# Fitting a minibinder to a GNAT family acetyltransferase

Let's begin with the surface that the binder covered. On our target, a GNAT family acetyltransferase from Eubacteriales, it ran from a helix-and-loop patch with exposed phenylalanines, across strands that offered backbone hydrogen bonds, to a loop of proline, tyrosine and asparagine.

The target sequence, possibly one domain of the protein: MIERTDIFNINFYKKERFHGSYKGMHYRIEKYEPEEGDTVLRVTVWPGPYNFDTTPDEQKNCASYPFTEDGLTQVCDHLNEFYAAHFCN

The starting minibinder, 87 residues long: SNNGRLLSYREAKKIVFAAFAKQIKEFKDPKILDILMHELLVAFDKIAIKYINQEEVTIKYKNISKIIAEFKTAVDKISAEVKAKYQ

Backbone model:
């Protein structure tokens, strides 16, 4: 299971993005600034073994959460739920 | 001296990866290199989280040698696994 303590706090995402992997599930967590609306956390999930740039967009699943500490908790929960639904078994 | 110097996270990552550039360049196939690089980025973040000042998003320069030592173990293990699986 992916632990919240494995993920940086919100200050990290003001400047950097996070790359993760859990049992064949690759993911990236980053700041996203849409043309309209508030800045959010964007989590992208895809099957391995390749990195983000090499993986076709059709294999990428995106979700957005508030750019806050609570949003990072939601990201962590989303990752574990996504793993259980799509990669477990 | 550099003893009190703070590095941005990006600067620290660049320095640490540069220490292993020769070993990484041994992977000639771009697809295999791509697999390797993803796993190394994951490993670096797991190591770096122990050294980062999360308020400023900085790493003390004096800790770079410790990070390199820990990352060496990860690089050796991951490169061997990638070679074994994808050769």

The binder's second helix lay across this surface, flanked at the phenylalanine patch by its first helix and by the loop after the second. Each candidate was made from the best design up to that point, which I'll call the working design. All structures were predicted and all outcomes came from scoring the modelled interface, with nothing confirmed by experiment.

## The target's proline loop

The first candidate carried I35L, in the second helix, where the binder's Ile35 rested against the target's Pro49 and Tyr50. Computed binding went down. Leucine reached the same partners, so the contacts offered no explanation, though isoleucine's branching may have fitted those rings better.

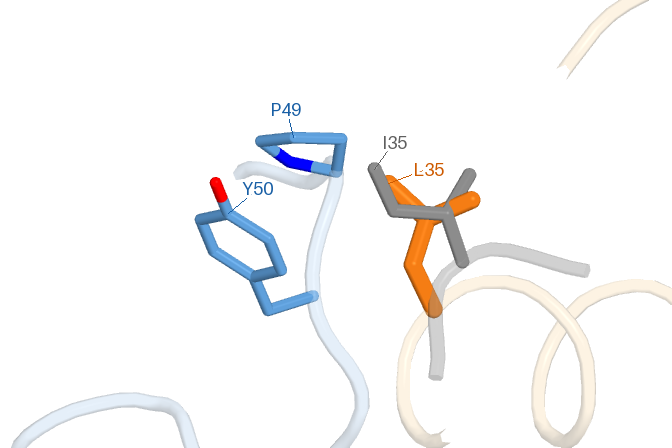
I35L beside target Pro49 and Tyr50, with the old side chain gray, the new one orange and target residues blue. Throughout, dashed lines are the polar contacts of just the one model drawn; the text follows the consensus of the predictions, so the two can differ.

Next came D34N with H38N. Binder Asp34 hydrogen-bonded to target Asn51 and Thr54, while His38 bonded to the backbone of target Gly20 and touched His26, Trp46 and Asn51. The pair was expected to help, and both mutations entered the working design. Asn34 kept the old bonds and added contact with target Tyr50. Asn38 let go of Gly20 and Trp46, bonding instead to His26 and the backbone of Pro49 and Tyr50. Amides both donate and accept hydrogen bonds, which plausibly suited this loop, but neither mutation could be credited separately.

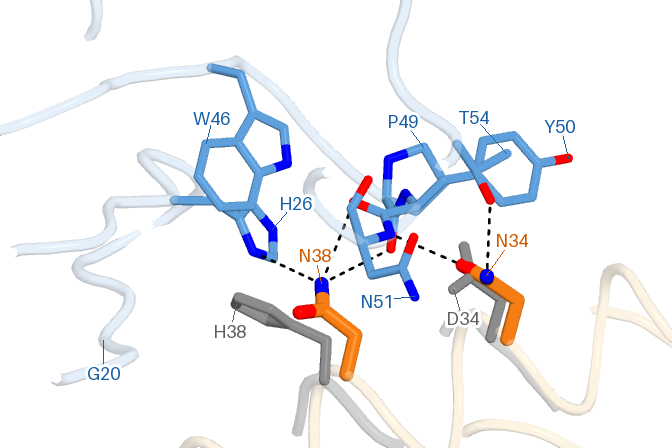
D34N and H38N among target Gly20, His26, Trp46, Pro49, Tyr50, Asn51 and Thr54.

## The strands and the neighboring helical patch

The third candidate combined R10K, D45N and K46F. Binder Arg10, in the first helix, formed a salt bridge with target Glu16. Asp45 touched target Phe18 and bonded to the His19 backbone, and Lys46 had no lasting partner. This candidate was superior by the score, and all three mutations were carried forward. Lys10 and Asn45 preserved the old contacts, Phe46 found no regular partner yet, and binder Gln54 gained backbone hydrogen bonds to target Asn9 and Asn11. Removing a charge beside the strand may have made that surface easier to bury, although the mutations were not separated.

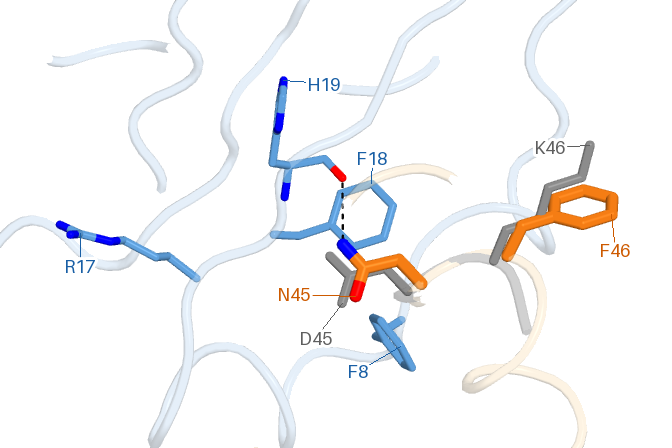
D45N and K46F near target Phe8, Arg17, Phe18 and His19.

Now consider I49K, at the end of the second helix. Binder Ile49 lay against target Asp6, Ile7 and Phe8. Computed binding went up, and lysine joined the working design. It retained contact with Phe8 while making a salt bridge to Asp6 and a hydrogen bond to target Thr5. The likely lesson was that this mixed site could use both a hydrocarbon stem and a charged tip.

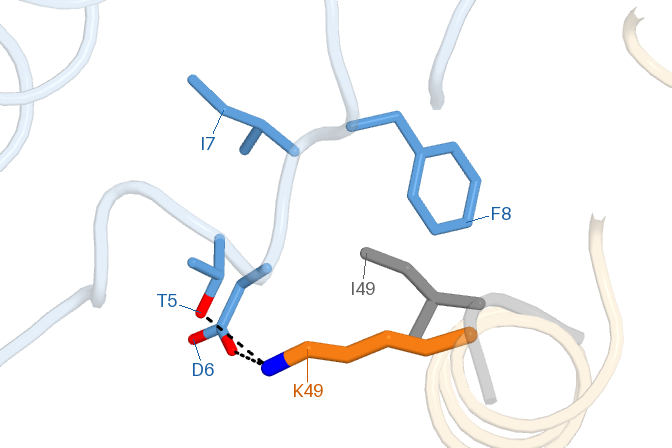
I49K with target Thr5, Asp6, Ile7 and Phe8.

The next candidate paired N45D with S79A. Binder Asn45 met target Phe18 and the His19 backbone, whereas Ser79, in the third helix, had no stable target contact. The result was expected to be a weaker binder. Asp45 kept the same partners, but binder Lys49 lost its hydrogen bond to target Thr5. The restored negative charge was my suspect, though S79A could not be excluded.

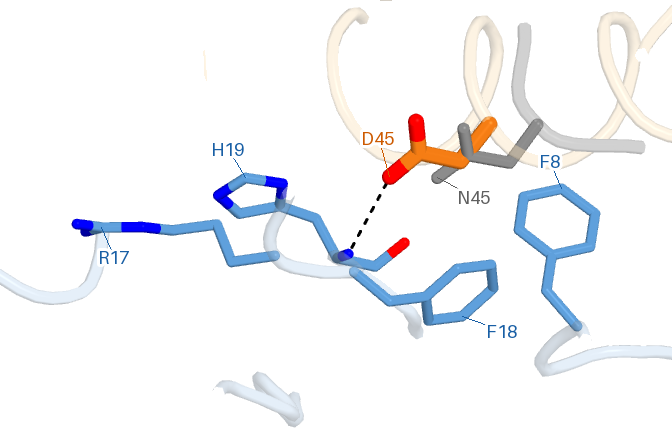
N45D near target Phe8, Arg17, Phe18 and His19.

## Across the binding face

Y9A, I35A and Q54L changed both ends of the interface. Binder Tyr9 touched target Phe12 and Glu16, Ile35 met Pro49 and Tyr50, and Gln54 lay on Phe8 and Asn9, bonding to the latter's backbone. Together, the mutations were expected to hurt. Ala9 no longer reached Phe12, Ala35 kept its partners, and Leu54 lost the Asn9 bond while its backbone bonded to target Asn11. Smaller side chains and the missing amide could each have contributed.

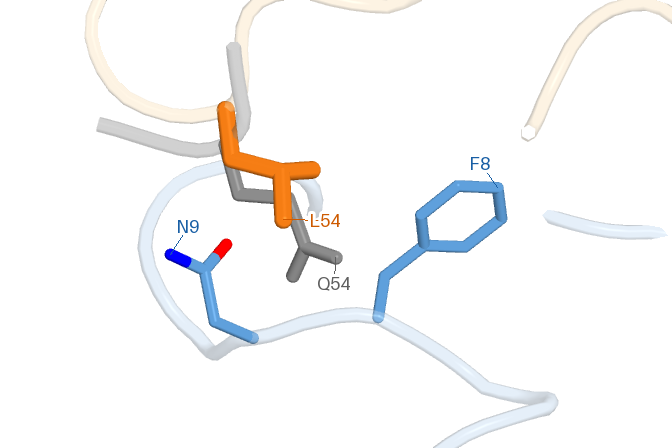
Q54L beside target Phe8 and Asn9.

Then came L33F, N38E and N45D. Binder Leu33 had no regular partner, Asn38 linked target His26 to the proline loop, and Asn45 sat by target Phe18 and His19. The candidate was inferior by the score. Phe33 stayed unengaged and Asp45 added a bond to His19, but Glu38 lost the loop's backbone, and binder Asn34 lost its bonds to target Asn51. A longer side chain without a hydrogen-bond donor may have disrupted this network.

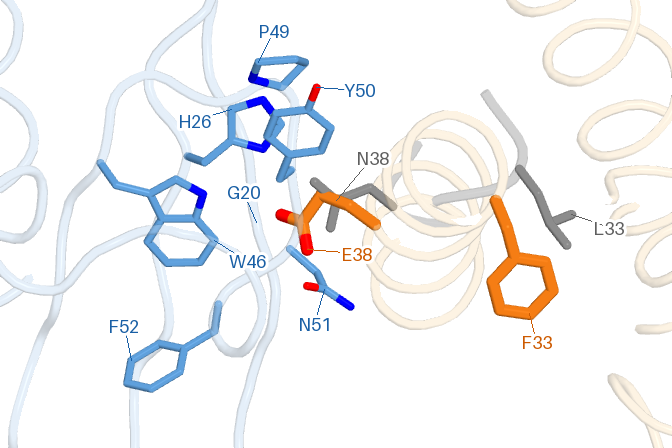
N38E and L33F, with target residues including His26, Pro49, Tyr50 and Asn51.

Another candidate brought together V42A, K49H and V57L. Binder Val42 sat on target Gly20 and Ser21, Lys49 engaged Thr5, Asp6 and Phe8, and Val57, in the loop, touched Asn11, Phe12 and Lys15. Computed binding went down sharply. Ala42 and Leu57 kept their partners, but His49 retained only Phe8. The binder's loop also lost the contact from Ile52 to target Phe12 and the backbone bond from Glu56 to target Lys15. Several losses probably added up.

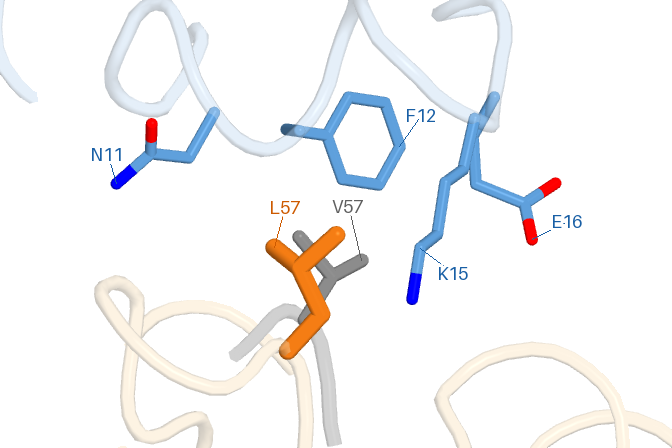
V57L among target Asn11, Phe12, Lys15 and Glu16.

## Around the phenylalanine patch and its polar rim

With K31Q and E55D, we turn to the edges. Binder Lys31 leaned on target Tyr50, and Glu55, in the loop, hydrogen-bonded to target Asn11. Computed binding stayed about level, and neither mutation was kept. Gln31 still met Tyr50, and Asp55 bonded to both Asn9 and Asn11, while binder Val57 lost touch with Asn11. The Tyr50 contact apparently did not require a positive charge.

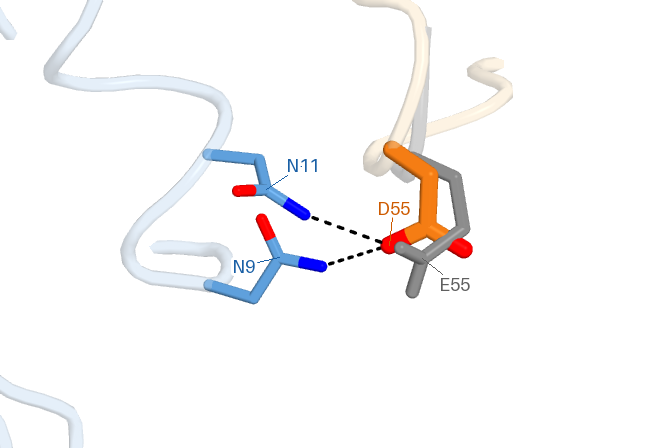
E55D beside target Asn9 and Asn11.

What about K49W, replacing the binder lysine that engaged target Thr5, Asp6 and Phe8? It was expected to hurt. Tryptophan touched only Phe8, and binder Ile52 lost its own contact with that ring. The bulky aromatic seemed to sacrifice the polar interactions while disturbing a neighbor.

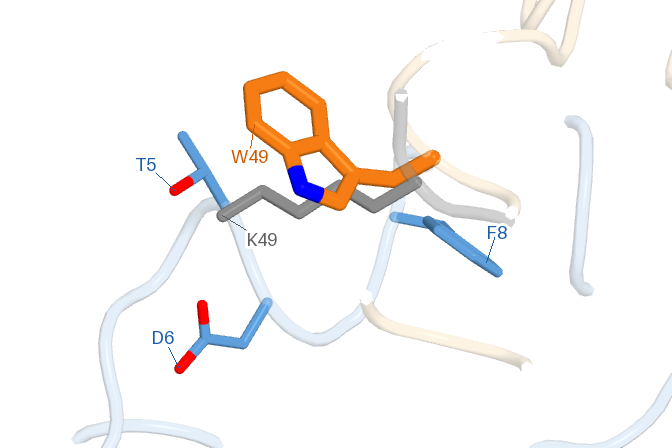
K49W with target Thr5, Asp6 and Phe8.

E55Q removed the charge from binder Glu55, the hydrogen-bond partner of target Asn11. The candidate was comparable by the score and was set aside. Glutamine made the same bond, suggesting that charge mattered little here.

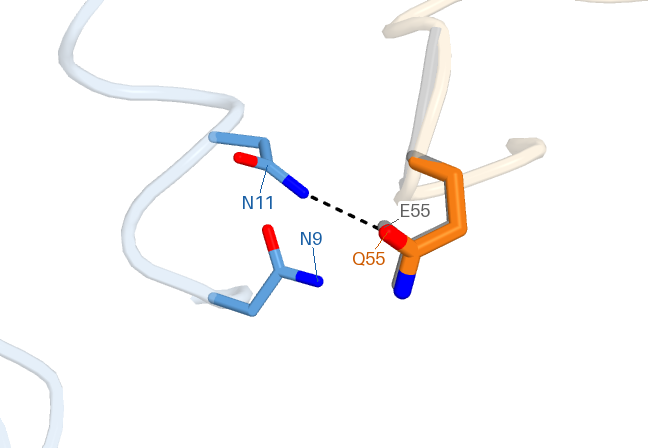
E55Q near target Asn9 and Asn11.

E55D, now alone, shortened that same side chain facing target Asn11. It was expected to make little difference, so Glu55 remained. Aspartate again added a bond to target Asn9 as binder Val57 lost contact with Asn11. Perhaps these changes cancelled, or a bond at the rim offered little over one to water.

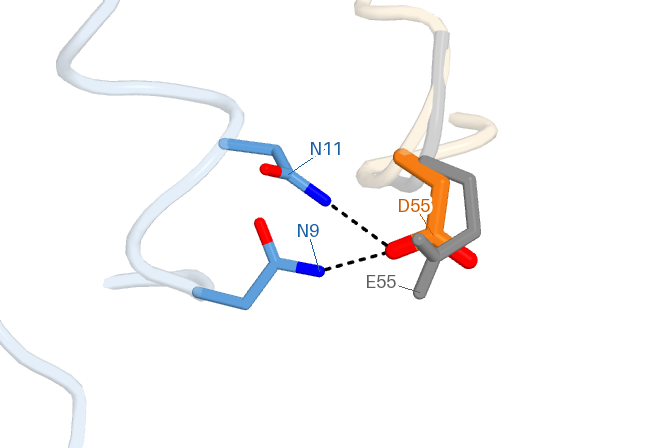
E55D with target Asn9 and Asn11.

K49R and V57I were both conservative mutations. Binder Lys49 engaged target Thr5, Asp6 and Phe8, and Val57 touched Asn11, Phe12 and Lys15. This candidate was expected to be a weaker binder. Arginine kept the salt bridge and Phe8 but lost Thr5, isoleucine lost Lys15, and binder Ile52 came away from Phe12. Preserving charge and hydrophobicity was apparently insufficient when the shapes changed.

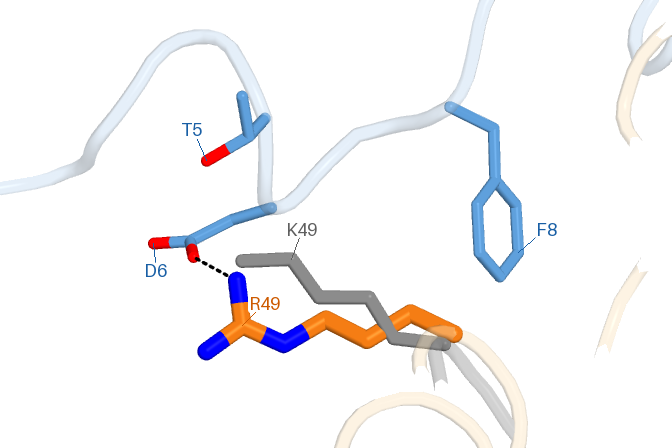
K49R beside target Thr5, Asp6 and Phe8.

## From the binder's outer helix to the central strands

S65D placed a charge on the binder's third helix, where Ser65 made no persistent target contact. Computed binding hardly moved, and serine stayed. Aspartate found no partner either, as one would expect so far from the interface.

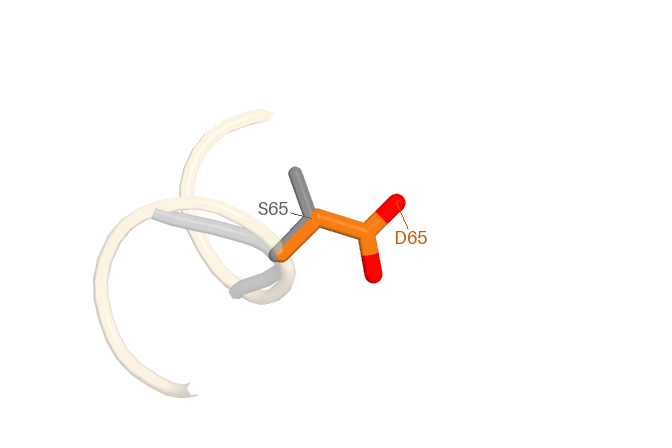
S65D, with no target residue near enough to be drawn.

V42M came next, with E55L. Binder Val42 rested on target Gly20 and Ser21, and Glu55 bonded to Asn11. The pair was inferior by the score. Methionine kept only Ser21, and leucine, whose side chain cannot hydrogen-bond, merely grazed target Asn9 and Asn11. Either extra bulk over the strand or lost polarity at the rim could have been responsible.

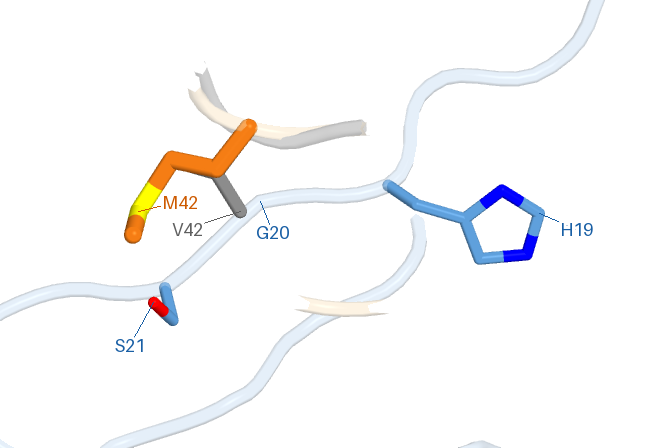
V42M over target His19, Gly20 and Ser21.

E39R and L41E altered charges along the second helix. Binder Glu39 only brushed target Ser21 and His26, while Leu41 lay against His19. The pair was expected to be roughly neutral and was not adopted. Arg39 had no lasting partner, and Glu41 still touched His19, so that contact seemed to tolerate quite different chemistry.

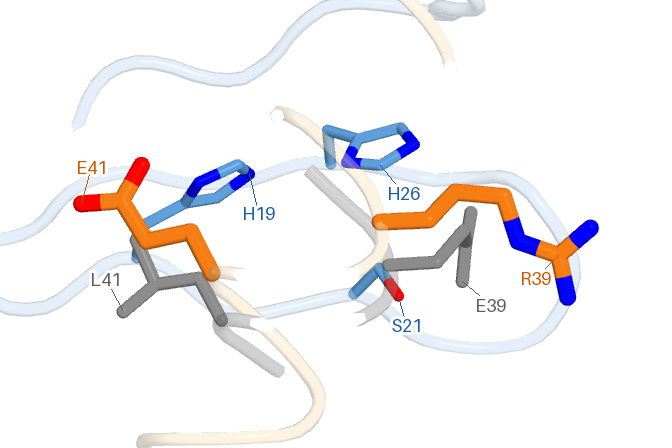
L41E and E39R near target His19, Ser21 and His26.

In the binder's loop, I52V was combined with E55Q. Ile52 spanned target Phe8 and Phe12, and Glu55 bonded to Asn11. Computed binding was about the same, leaving the working design in place. Gln55 kept its bond, but Val52 lost Phe12, and binder Lys49 lost its Thr5 bond and Asp6 salt bridge. New contacts with target Phe18, His19 and Tyr50 may have compensated, which cautions us against treating any one bond as indispensable.

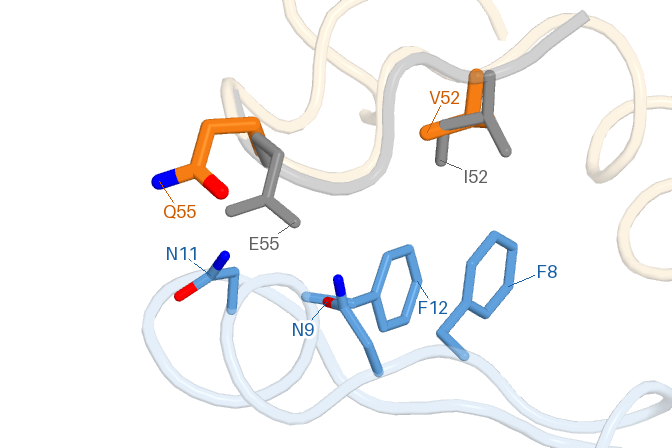
I52V and E55Q with target Phe8, Asn9, Asn11 and Phe12.

V42M was also tried alone, lengthening the binder side chain over target Gly20 and Ser21. Computed binding went down. Methionine touched both residues, but binder Asn38 lost its bond to the target's Tyr50 backbone. The longer side chain may have nudged the helix, and it could account for the earlier result without any penalty from E55L.

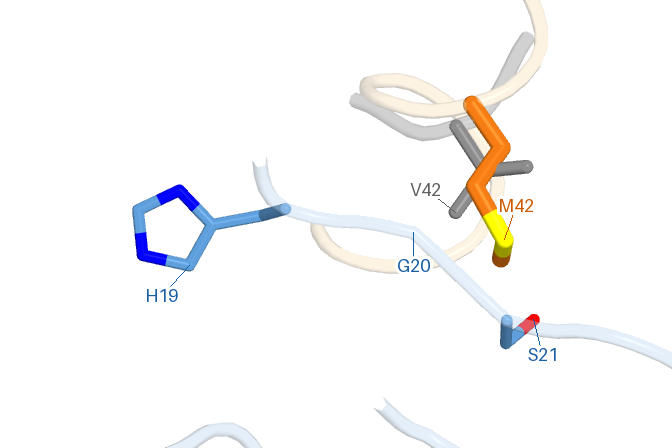
V42M beside target His19, Gly20 and Ser21.

## The whole interface

The best design overall was the fourth candidate, carrying R10K, D34N, H38N, D45N, K46F and I49K. It was expected to be a far stronger binder than the starting design, and its interface was predicted with confidence. In that model, binder Phe46 touched target Asp6, and Lys10 lay against target Glu16 without a salt bridge.

Its sequence: SNNGRLLSYKEAKKIVFAAFAKQIKEFKDPKILNILMNELLVAFNFIAKKYINQEEVTIKYKNISKIIAEFKTAVDKISAEVKAKYQ

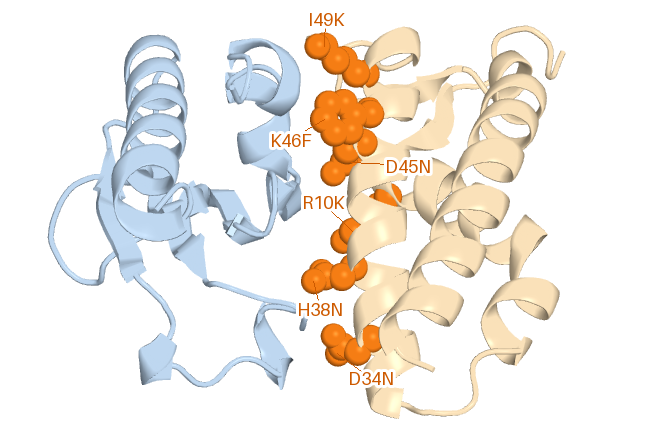
The final complex, with the target pale blue, the binder pale orange and side chains that differ from the start as orange spheres.

So what did this target want? At its proline loop, the predictions favored asparagines at binder positions 34 and 38, introduced as a pair, and isoleucine over leucine at 35. Over the strands, they favored compact valine at 42 and, less certainly, a neutral amide at 45. At 49 they preferred lysine, which reached target Thr5 and Asp6 while covering Phe8.

Around the target's phenylalanines, the predictions supported keeping binder Tyr9, Gln54 and Val57, though only through combined mutations, and accepted isoleucine or valine at 52. Binder positions 31, 39, 41 and 65 tolerated the changes tried, and 55 accepted several polar side chains. The predictions argued against methionine at 42 and tryptophan at 49 and, more tentatively, against histidine or arginine at 49 and acidic residues at 38 and 45.